# Fitting a nanobody to Radial spoke head 14 homolog

The target is Radial spoke head 14 homolog from Ovalentaria, possibly just one domain of it. Its site is a largely helical surface mixing hydrophobic and polar side chains.

Target sequence: GKHAQNNHRAPSVMDPNRAPVAFGRRAVPQLFEQLQVQDPAHKVRALTSLCDLVHEPERLYQTVTGGERLQVLLQDDDAAVRSKTCELLHLVMNHSIGRK

Starting nanobody: QVQLVESGGGSVQAGGSLRLSCAASGQTGSISLMGWFRQAPGKEREGVAALWTKSGGTYYADSVKGRFTVSLDNAKNTVYLQMNSLKPEDTALYYCAAIVVVSRSERNRYVDFYWGQGTQVTVSA

Predicted complex (target, then binder):
């Protein structure tokens, strides 16, 4: 390519504040696996990556399907985990589509 | 199919309280999340509070934490929003919503949102 100056990076892959995001259908399930670890920083990074993904219908579906796991995190001992979980749920609740 | 009917809205002075109700009927066993949204004049609809129907876990927007409480009566399939310490900024049309997870096949999975018609909450200074 003559125009290698792509303005489109995948910031969640290279951002230390985000967990790496797998390609395709494994993206959300793998992030949910990372929510089962005890380290609060890992949980916050995974939740941050989920926040990036939920505006796509397939990712929203996957996130809502895992929602019972998210309710546990609303009661997590770590305040940052609780806060980021609330942010994710805010995004889910404000999603303008269902299948209407 | 899920039908939602809200009630309990009204007018109240700042500092007052109201309790909203949302009765669900139909295929209510498929509901994963029930919640409350609101829309003030000239603003986008926003999520206020939600509850996971199986676990009872709850979510609250930052603007209402400590003032609003969402709860579920499983026997009546009814979710409530107790609104305390109301402010004029809480004035809005409040909608109940249910989020249903649908899987028709491995390639046809989606969420549906079901909405009530809304109940008006007006908080005067």

All structures and binding effects here come from computation rather than measurement. Numbering runs sequentially along each chain, not by an antibody scheme. Every swap is in the nanobody, and each step is compared with the current lead, initially the starting design.

## Step 1: Gly35→Ser/Tyr110→Asp

Gly35 in CDR1 grazes the target's Met93, and Tyr110 in CDR3 grazes its Tyr61. What does added polarity do here?

Prediction: The variant ranks worse. It has no reliable pose, so contacts cannot explain why.

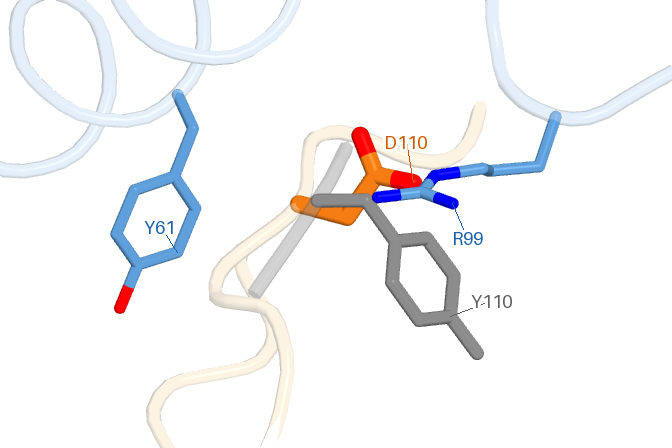
Tyr110→Asp overlaid on the earlier pose near Tyr61 and Arg99, with the old side chain gray, the new orange and target residues blue. Dashes in these pictures mark polar contacts in a single prediction; only those that persist from model to model count as bonds in the text.

## Step 2: Tyr110→Asn/Asp112→Pro

These CDR3 residues brush the target's Tyr61 and Gly98, respectively. How does a more constrained loop fare?

Prediction: Predicted affinity decreases. The pose is again uncertain, leaving the cause open.

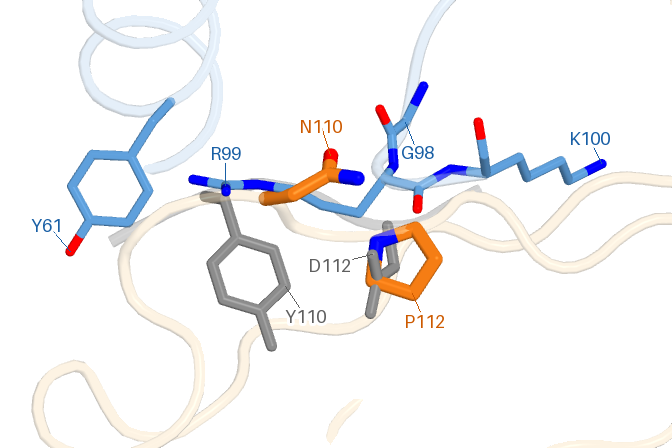
Tyr110→Asn/Asp112→Pro overlaid on the earlier pose near target Tyr61 and Gly98.

## Step 3: Gly57→Phe/Tyr59→His/Ile99→Val

In CDR2, Gly57 skims the target's Gln71, while Tyr59 lies against its Cys86, Leu89, His90 and Met93. CDR3's Ile99 meets target Val64. What follows from redistributing bulk?

Prediction: This ranks lower, with no dependable pose. Losing the tyrosine's broad contact may contribute.

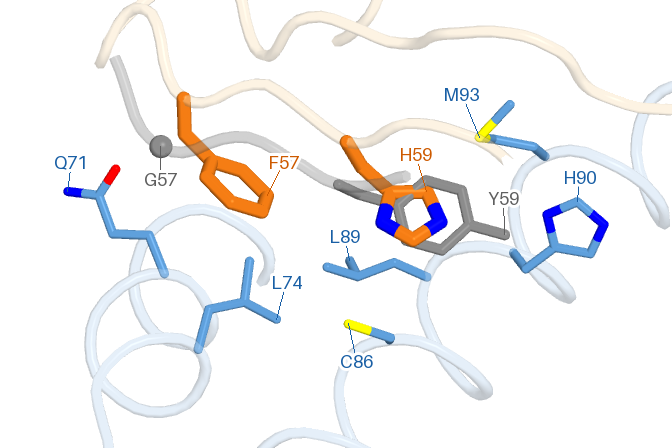
Tyr59→His/Gly57→Phe with target Gln71, Leu89, His90 and Met93.

## Step 4: Trp52→Phe/Val101→Pro/Arg104→Ser

CDR2's Trp52 contacts the target's Gly67, Leu70, Gln71 and Leu89. In CDR3, Val101 touches target Tyr61, and Arg104 has no steady partner. What do a smaller ring and a stiffer loop bring?

Prediction: The design ranks better and becomes the current lead. Phe52 gives up Leu70, but Pro101 adds the target's Val64 and Thr65, and nanobody Ser103 reaches Tyr61. Proline may settle CDR3 against this helix, though no swap is isolated.

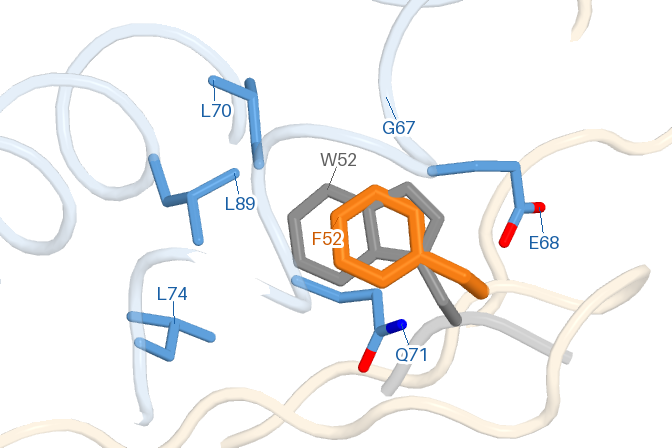
Trp52→Phe with target Gly67, Leu70, Gln71 and Leu89.

## Step 5: Thr58→Gly/Phe113→Ser

CDR2's Thr58 grazes the target's Leu74, and CDR3's Phe113 rests on its His95. What happens when both shrink?

Prediction: Predicted affinity increases greatly, and both swaps carry forward. Ser113 hydrogen-bonds to the backbone of target Ser96 and, through its own backbone, to Lys100. The backbones of nanobody Gly56 and Gly57 now bond to target Gln71, perhaps because glycine at 58 frees the turn.

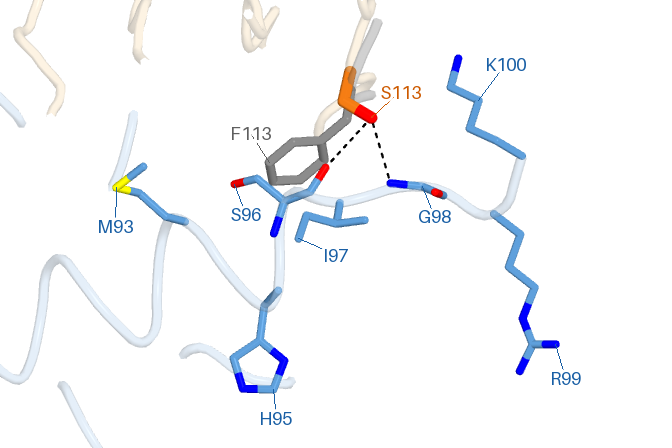
Phe113→Ser with target His95, Ser96 and Lys100.

## Step 6: Ile99→Thr/Arg109→Thr

Ile99 now sits against the target's Ser96. CDR3's Arg109 touches target Tyr61 and forms a salt bridge and backbone hydrogen bond with Glu58. How do two threonines compare?

Prediction: They rank far worse. Thr99 meets Val64 instead, and Thr109 keeps only Tyr61. Losing the charge pair is a plausible cost.

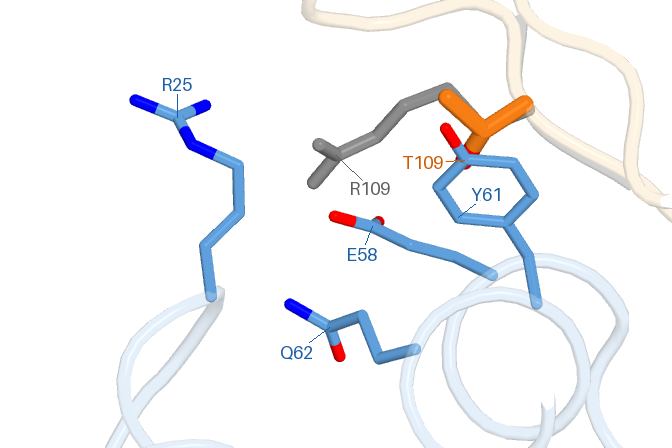
Arg109→Thr with target Glu58 and Tyr61.

## Step 7: Gly58→Glu/Arg107→His/Tyr110→Ile

All three touch the target lightly: Gly58 at Gln71 and Leu74, CDR3's Arg107 at Arg25, and Tyr110 at Pro57 and Tyr61. How much do such positions matter?

Prediction: Predicted affinity decreases sharply. Their own contacts hardly change, but nanobody Gly56 and Gly57 lose their bonds to Gln71. A side chain at 58 may distort the turn.

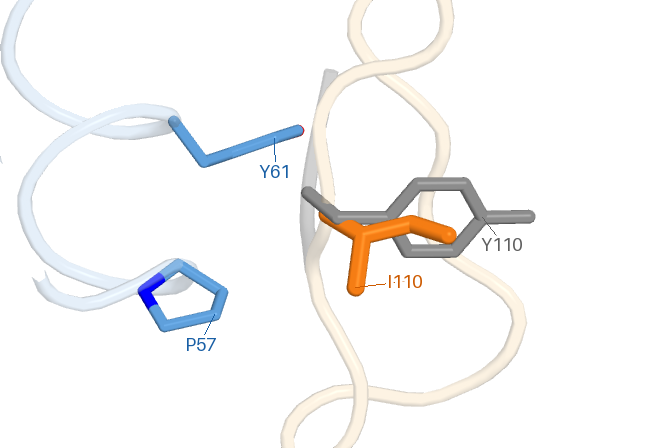
Tyr110→Ile with target Pro57 and Tyr61.

## Step 8: Ser103→Ile/Val111→Trp

In CDR3, Ser103 contacts the target's Tyr61, and Val111 nestles against its Leu60, Val64 and Ser96. What does extra hydrophobic bulk do?

Prediction: The variant ranks far lower. No trustworthy pose emerges, so crowding by tryptophan is only a guess.

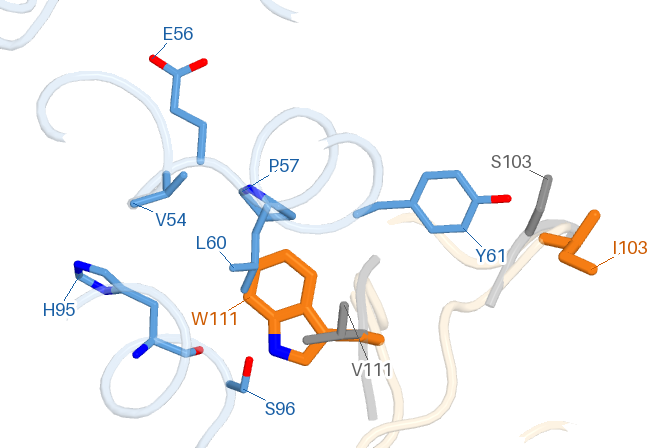
Val111→Trp/Ser103→Ile overlaid on the earlier pose near target Leu60, Tyr61 and Ser96.

## Step 9: Tyr59→Thr/Pro101→Leu/Val102→Tyr

Tyr59 covers the target's Cys86, Leu89, His90 and Met93. Pro101 meets its Tyr61, Val64 and Thr65, while Val102 brushes Tyr61. What if aromatic bulk moves from CDR2 to CDR3?

Prediction: This ranks much worse. Thr59 reaches only Leu74 and Leu89, and Leu101 and Tyr102 find no new partners. Threonine is probably too short to cover the tyrosine's patch.

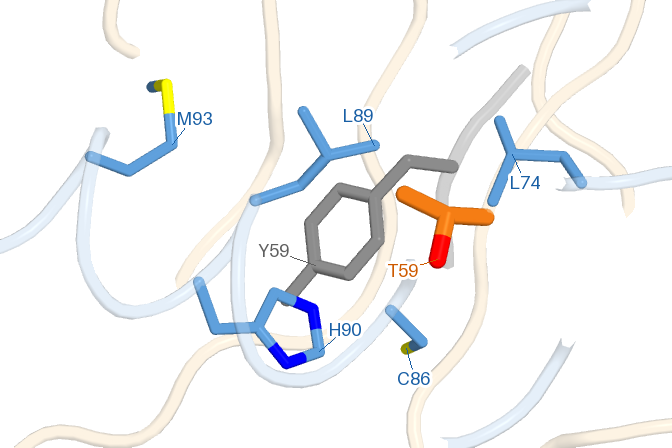
Tyr59→Thr with target Leu74, Cys86, Leu89, His90 and Met93.

## Step 10: Phe52→Trp/Gly58→Ala/Ser113→Phe

Phe52 contacts the target's Gly67, Gln71 and Leu89, Gly58 skims its Gln71 and Leu74, and Ser113 bonds to its Ser96 and Lys100. What comes of enlarging all three?

Prediction: Predicted affinity decreases steeply. Backbone bonds from nanobody positions 52 and 56 to Gln71 vanish, as do the bonds at 113. The added bulk seems to displace polar contacts without compensating for them.

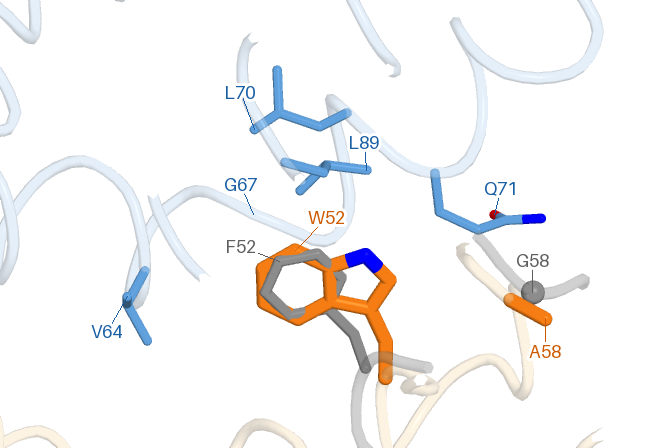
Phe52→Trp/Gly58→Ala with target Gly67, Gln71 and Leu89.

## Step 11: Leu51→Tyr/Gly57→Lys

In CDR2, Leu51 grazes the target's Gln71, and Gly57 bonds to it through the backbone. How do longer side chains fare?

Prediction: The design ranks lower. Tyr51 finds no steady partner, and Lys57 leans on target Gln75. Positions 56 and 57 both lose their bonds to Gln71, suggesting a disturbed turn.

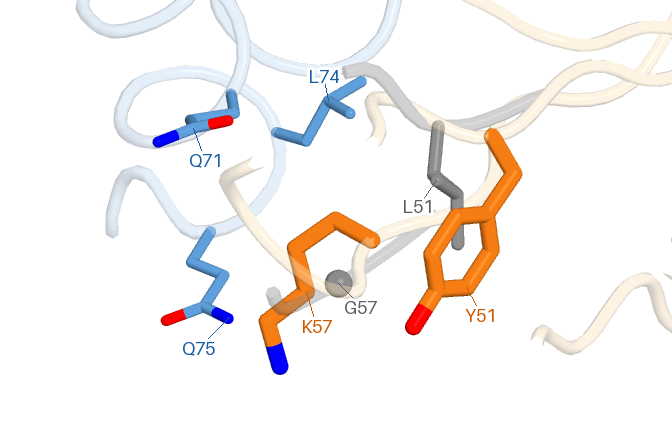
Gly57→Lys/Leu51→Tyr with target Gln71, Leu74 and Gln75.

## Step 12: Gly58→Thr/Pro101→Val

Gly58 lies near the target's Gln71 and Leu74, and Pro101 against its Tyr61, Val64 and Thr65. What does restoring these starting residues do?

Prediction: It ranks far worse. Val101 misses Thr65, nanobody Ser103 leaves Tyr61, and Gly56 and Gly57 release Gln71. Every side chain tried in place of Gly58 accompanies weakened bonding to Gln71, which points to a need for glycine's flexibility.

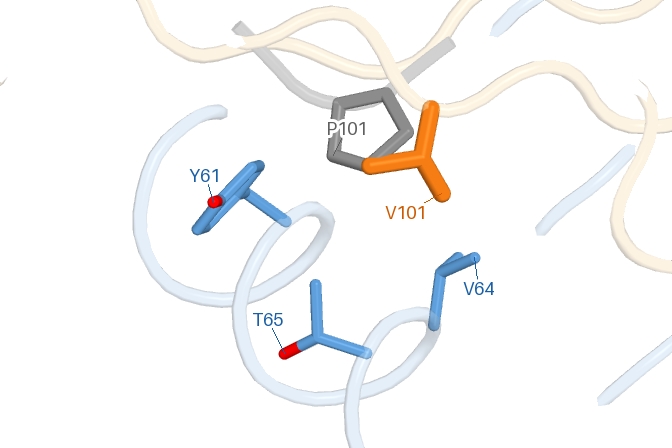
Pro101→Val with target Tyr61, Val64 and Thr65.

## Step 13: Phe52→Leu/Ser103→Val/Ser113→Ile

On the target, Phe52 meets Gly67, Gln71 and Leu89, Ser103 touches Tyr61, and Ser113 bonds to Ser96 and Lys100. How do aliphatic replacements compare?

Prediction: Predicted affinity decreases. Leu52 trades Leu89 for Leu70 and loses its backbone bond to Gln71, as does nanobody Gly56. Val103 keeps Tyr61, and Ile113 contacts Ser96 without bonding. Any of these swaps could be responsible.

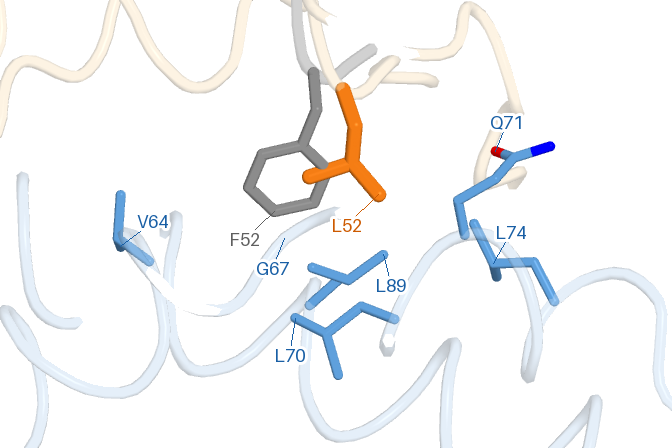
Phe52→Leu with target Gly67, Leu70, Gln71 and Leu89.

## Step 14: Thr53→Ser/Ser103→Pro/Tyr110→Gly

CDR2's Thr53 has no steady contact. Ser103 touches the target's Tyr61, and Tyr110 brushes its Pro57 and Tyr61. What does reshaping both loops do?

Prediction: The variant ranks higher and becomes the current lead, in a shifted pose. Ser53 meets target Glu68, and the backbones of Ser53 and Ser55 bond to Gln71 as Gly56 lets go. Pro103 retains Tyr61. A closer CDR2 fit may explain the gain.

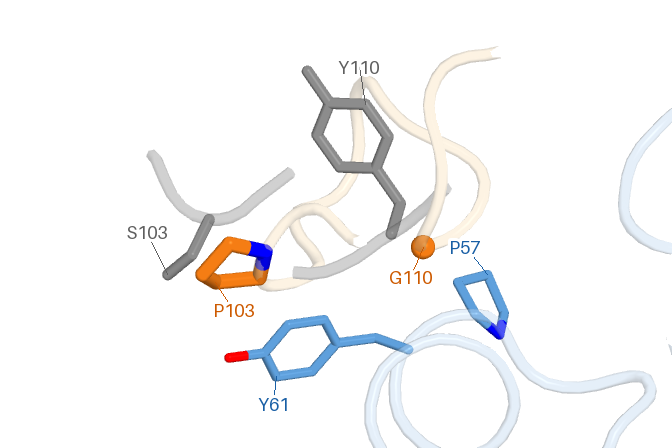
Ser103→Pro/Tyr110→Gly with target Pro57 and Tyr61.

## Step 15: Phe52→Trp/Ser53→Thr/Ser104→Asp

Phe52 and Ser53 both contact the target's Glu68 and bond to its Gln71. Ser104 now touches target Pro57 and hydrogen-bonds to Glu58. What follows from added bulk and negative charge?

Prediction: The result ranks far lower. Trp52 loses Glu68 and its bond to Gln71, while Thr53 and Asp104 have no steady contacts. Bulk may unseat CDR2, and Glu58 probably repels the aspartate.

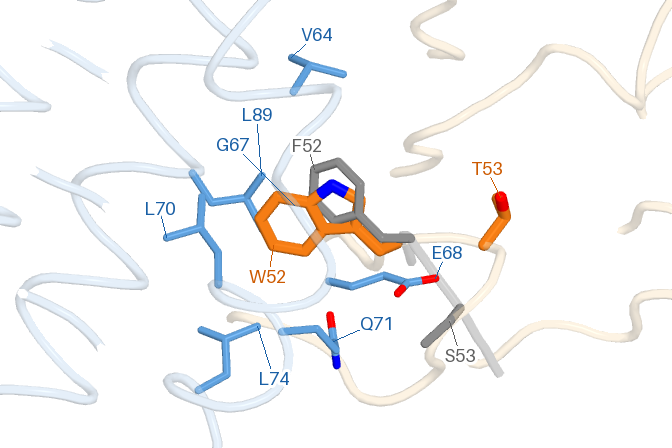
Phe52→Trp/Ser53→Thr with target Glu68, Gln71 and Leu89.

## Step 16: Ile31→Gln/Ser113→Ile

CDR1's Ile31 has no steady partner, while Ser113 bonds to the backbone of target Ser96. What if polar and hydrophobic character trade places?

Prediction: Predicted affinity increases, giving a new current lead. Gln31 bonds to the backbone of target Thr65, and nanobody Leu33 meets Met93. Ile113 only grazes Ser96 and Ile97, so CDR1 is the likelier source of the gain.

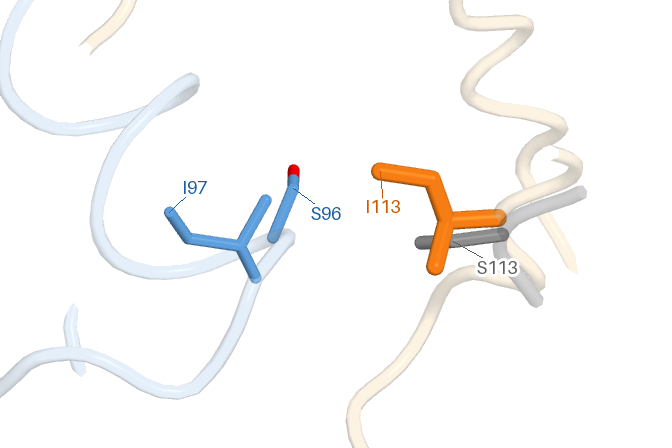
Ser113→Ile with target Ser96 and Ile97.

## Step 17: Leu33→Pro/Tyr59→Asn/Gly110→Thr

Leu33 and Tyr59 share the target's Met93, and Tyr59 also hydrogen-bonds to its His90. Gly110 skims target Pro57 and Tyr61. How does this combination fare?

Prediction: It ranks much lower and lacks a reliable pose. Uncovering Met93 is one possible cause.

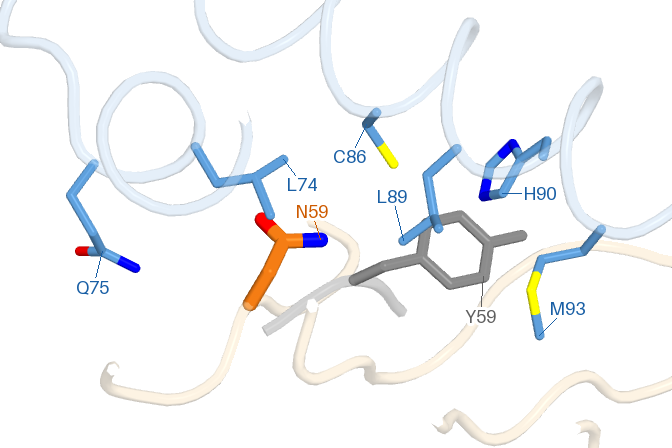
Tyr59→Asn with target Cys86, Leu89, His90 and Met93.

## Step 18: Ser30→Asn/Tyr59→Asn

CDR1's Ser30 brushes the target's Glu68, while Tyr59 spans its Cys86, Leu89, His90 and Met93. What do two asparagines offer?

Prediction: Predicted affinity decreases greatly. Asn30 has no steady contact, and Asn59 keeps only Leu89. Nanobody Leu33 also leaves Met93, and Ser53 loses its bond to Gln71. Every variant replacing Tyr59 ranks lower, suggesting that its ring is an anchor.

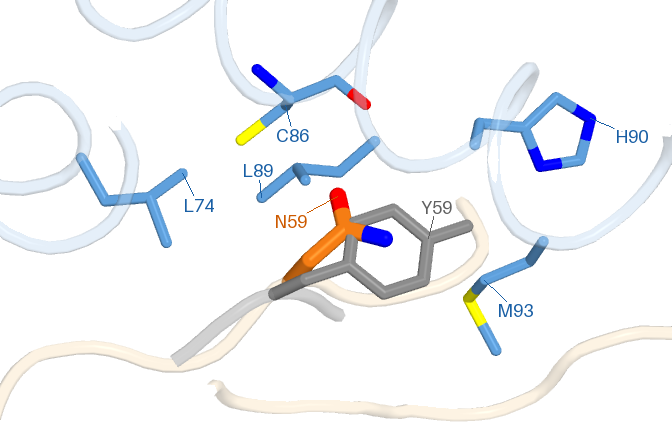
Tyr59→Asn with target Cys86, Leu89, His90 and Met93.

## What this target wants

The best design combines the swaps from steps 4, 5, 14 and 16. It ranks far better than the start, and its interface is predicted with confidence.

Final nanobody: QVQLVESGGGSVQAGGSLRLSCAASGQTGSQSLMGWFRQAPGKEREGVAALFSKSGGGYYADSVKGRFTVSLDNAKNTVYLQMNSLKPEDTALYYCAAIVPVPSSERNRGVDIYWGQGTQVTVSA

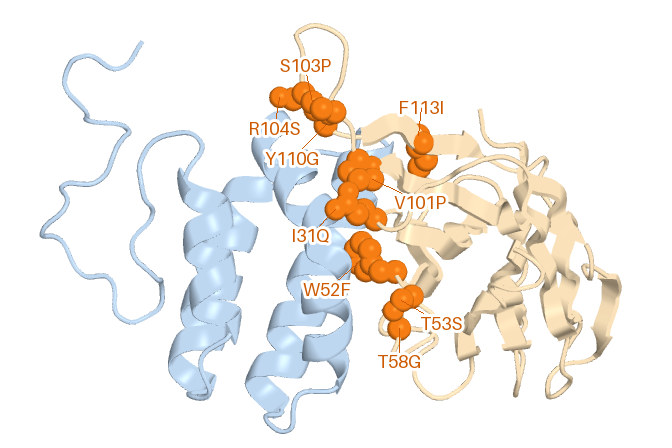
The final complex, with the target pale blue, the nanobody pale orange and side chains that differ from the start as orange spheres.

Because swaps always come in groups, individual roles remain inferences. The predictions favor hydrophobic cover around the target's Leu89 and Met93, supplied by nanobody Tyr59, Phe52, Leu33, Phe37 and Ala50. They also favor a compact CDR2 turn, with Ser53, Gly57 and Gly58, that presents its backbone to target Gln71.

Along the target's Leu60, Tyr61 and Val64, they favor modest nonpolar side chains: nanobody Pro101, Pro103 and Val111. Polar partners complete the edges, with nanobody Gln31 at target Thr65, Ser104 at Glu58, and framework Glu44 at Arg99.

The predictions disfavor shrinking nanobody Tyr59, adding side chains at 57 or 58, tryptophan at 52 or 111, and an acidic residue facing the target's Glu58.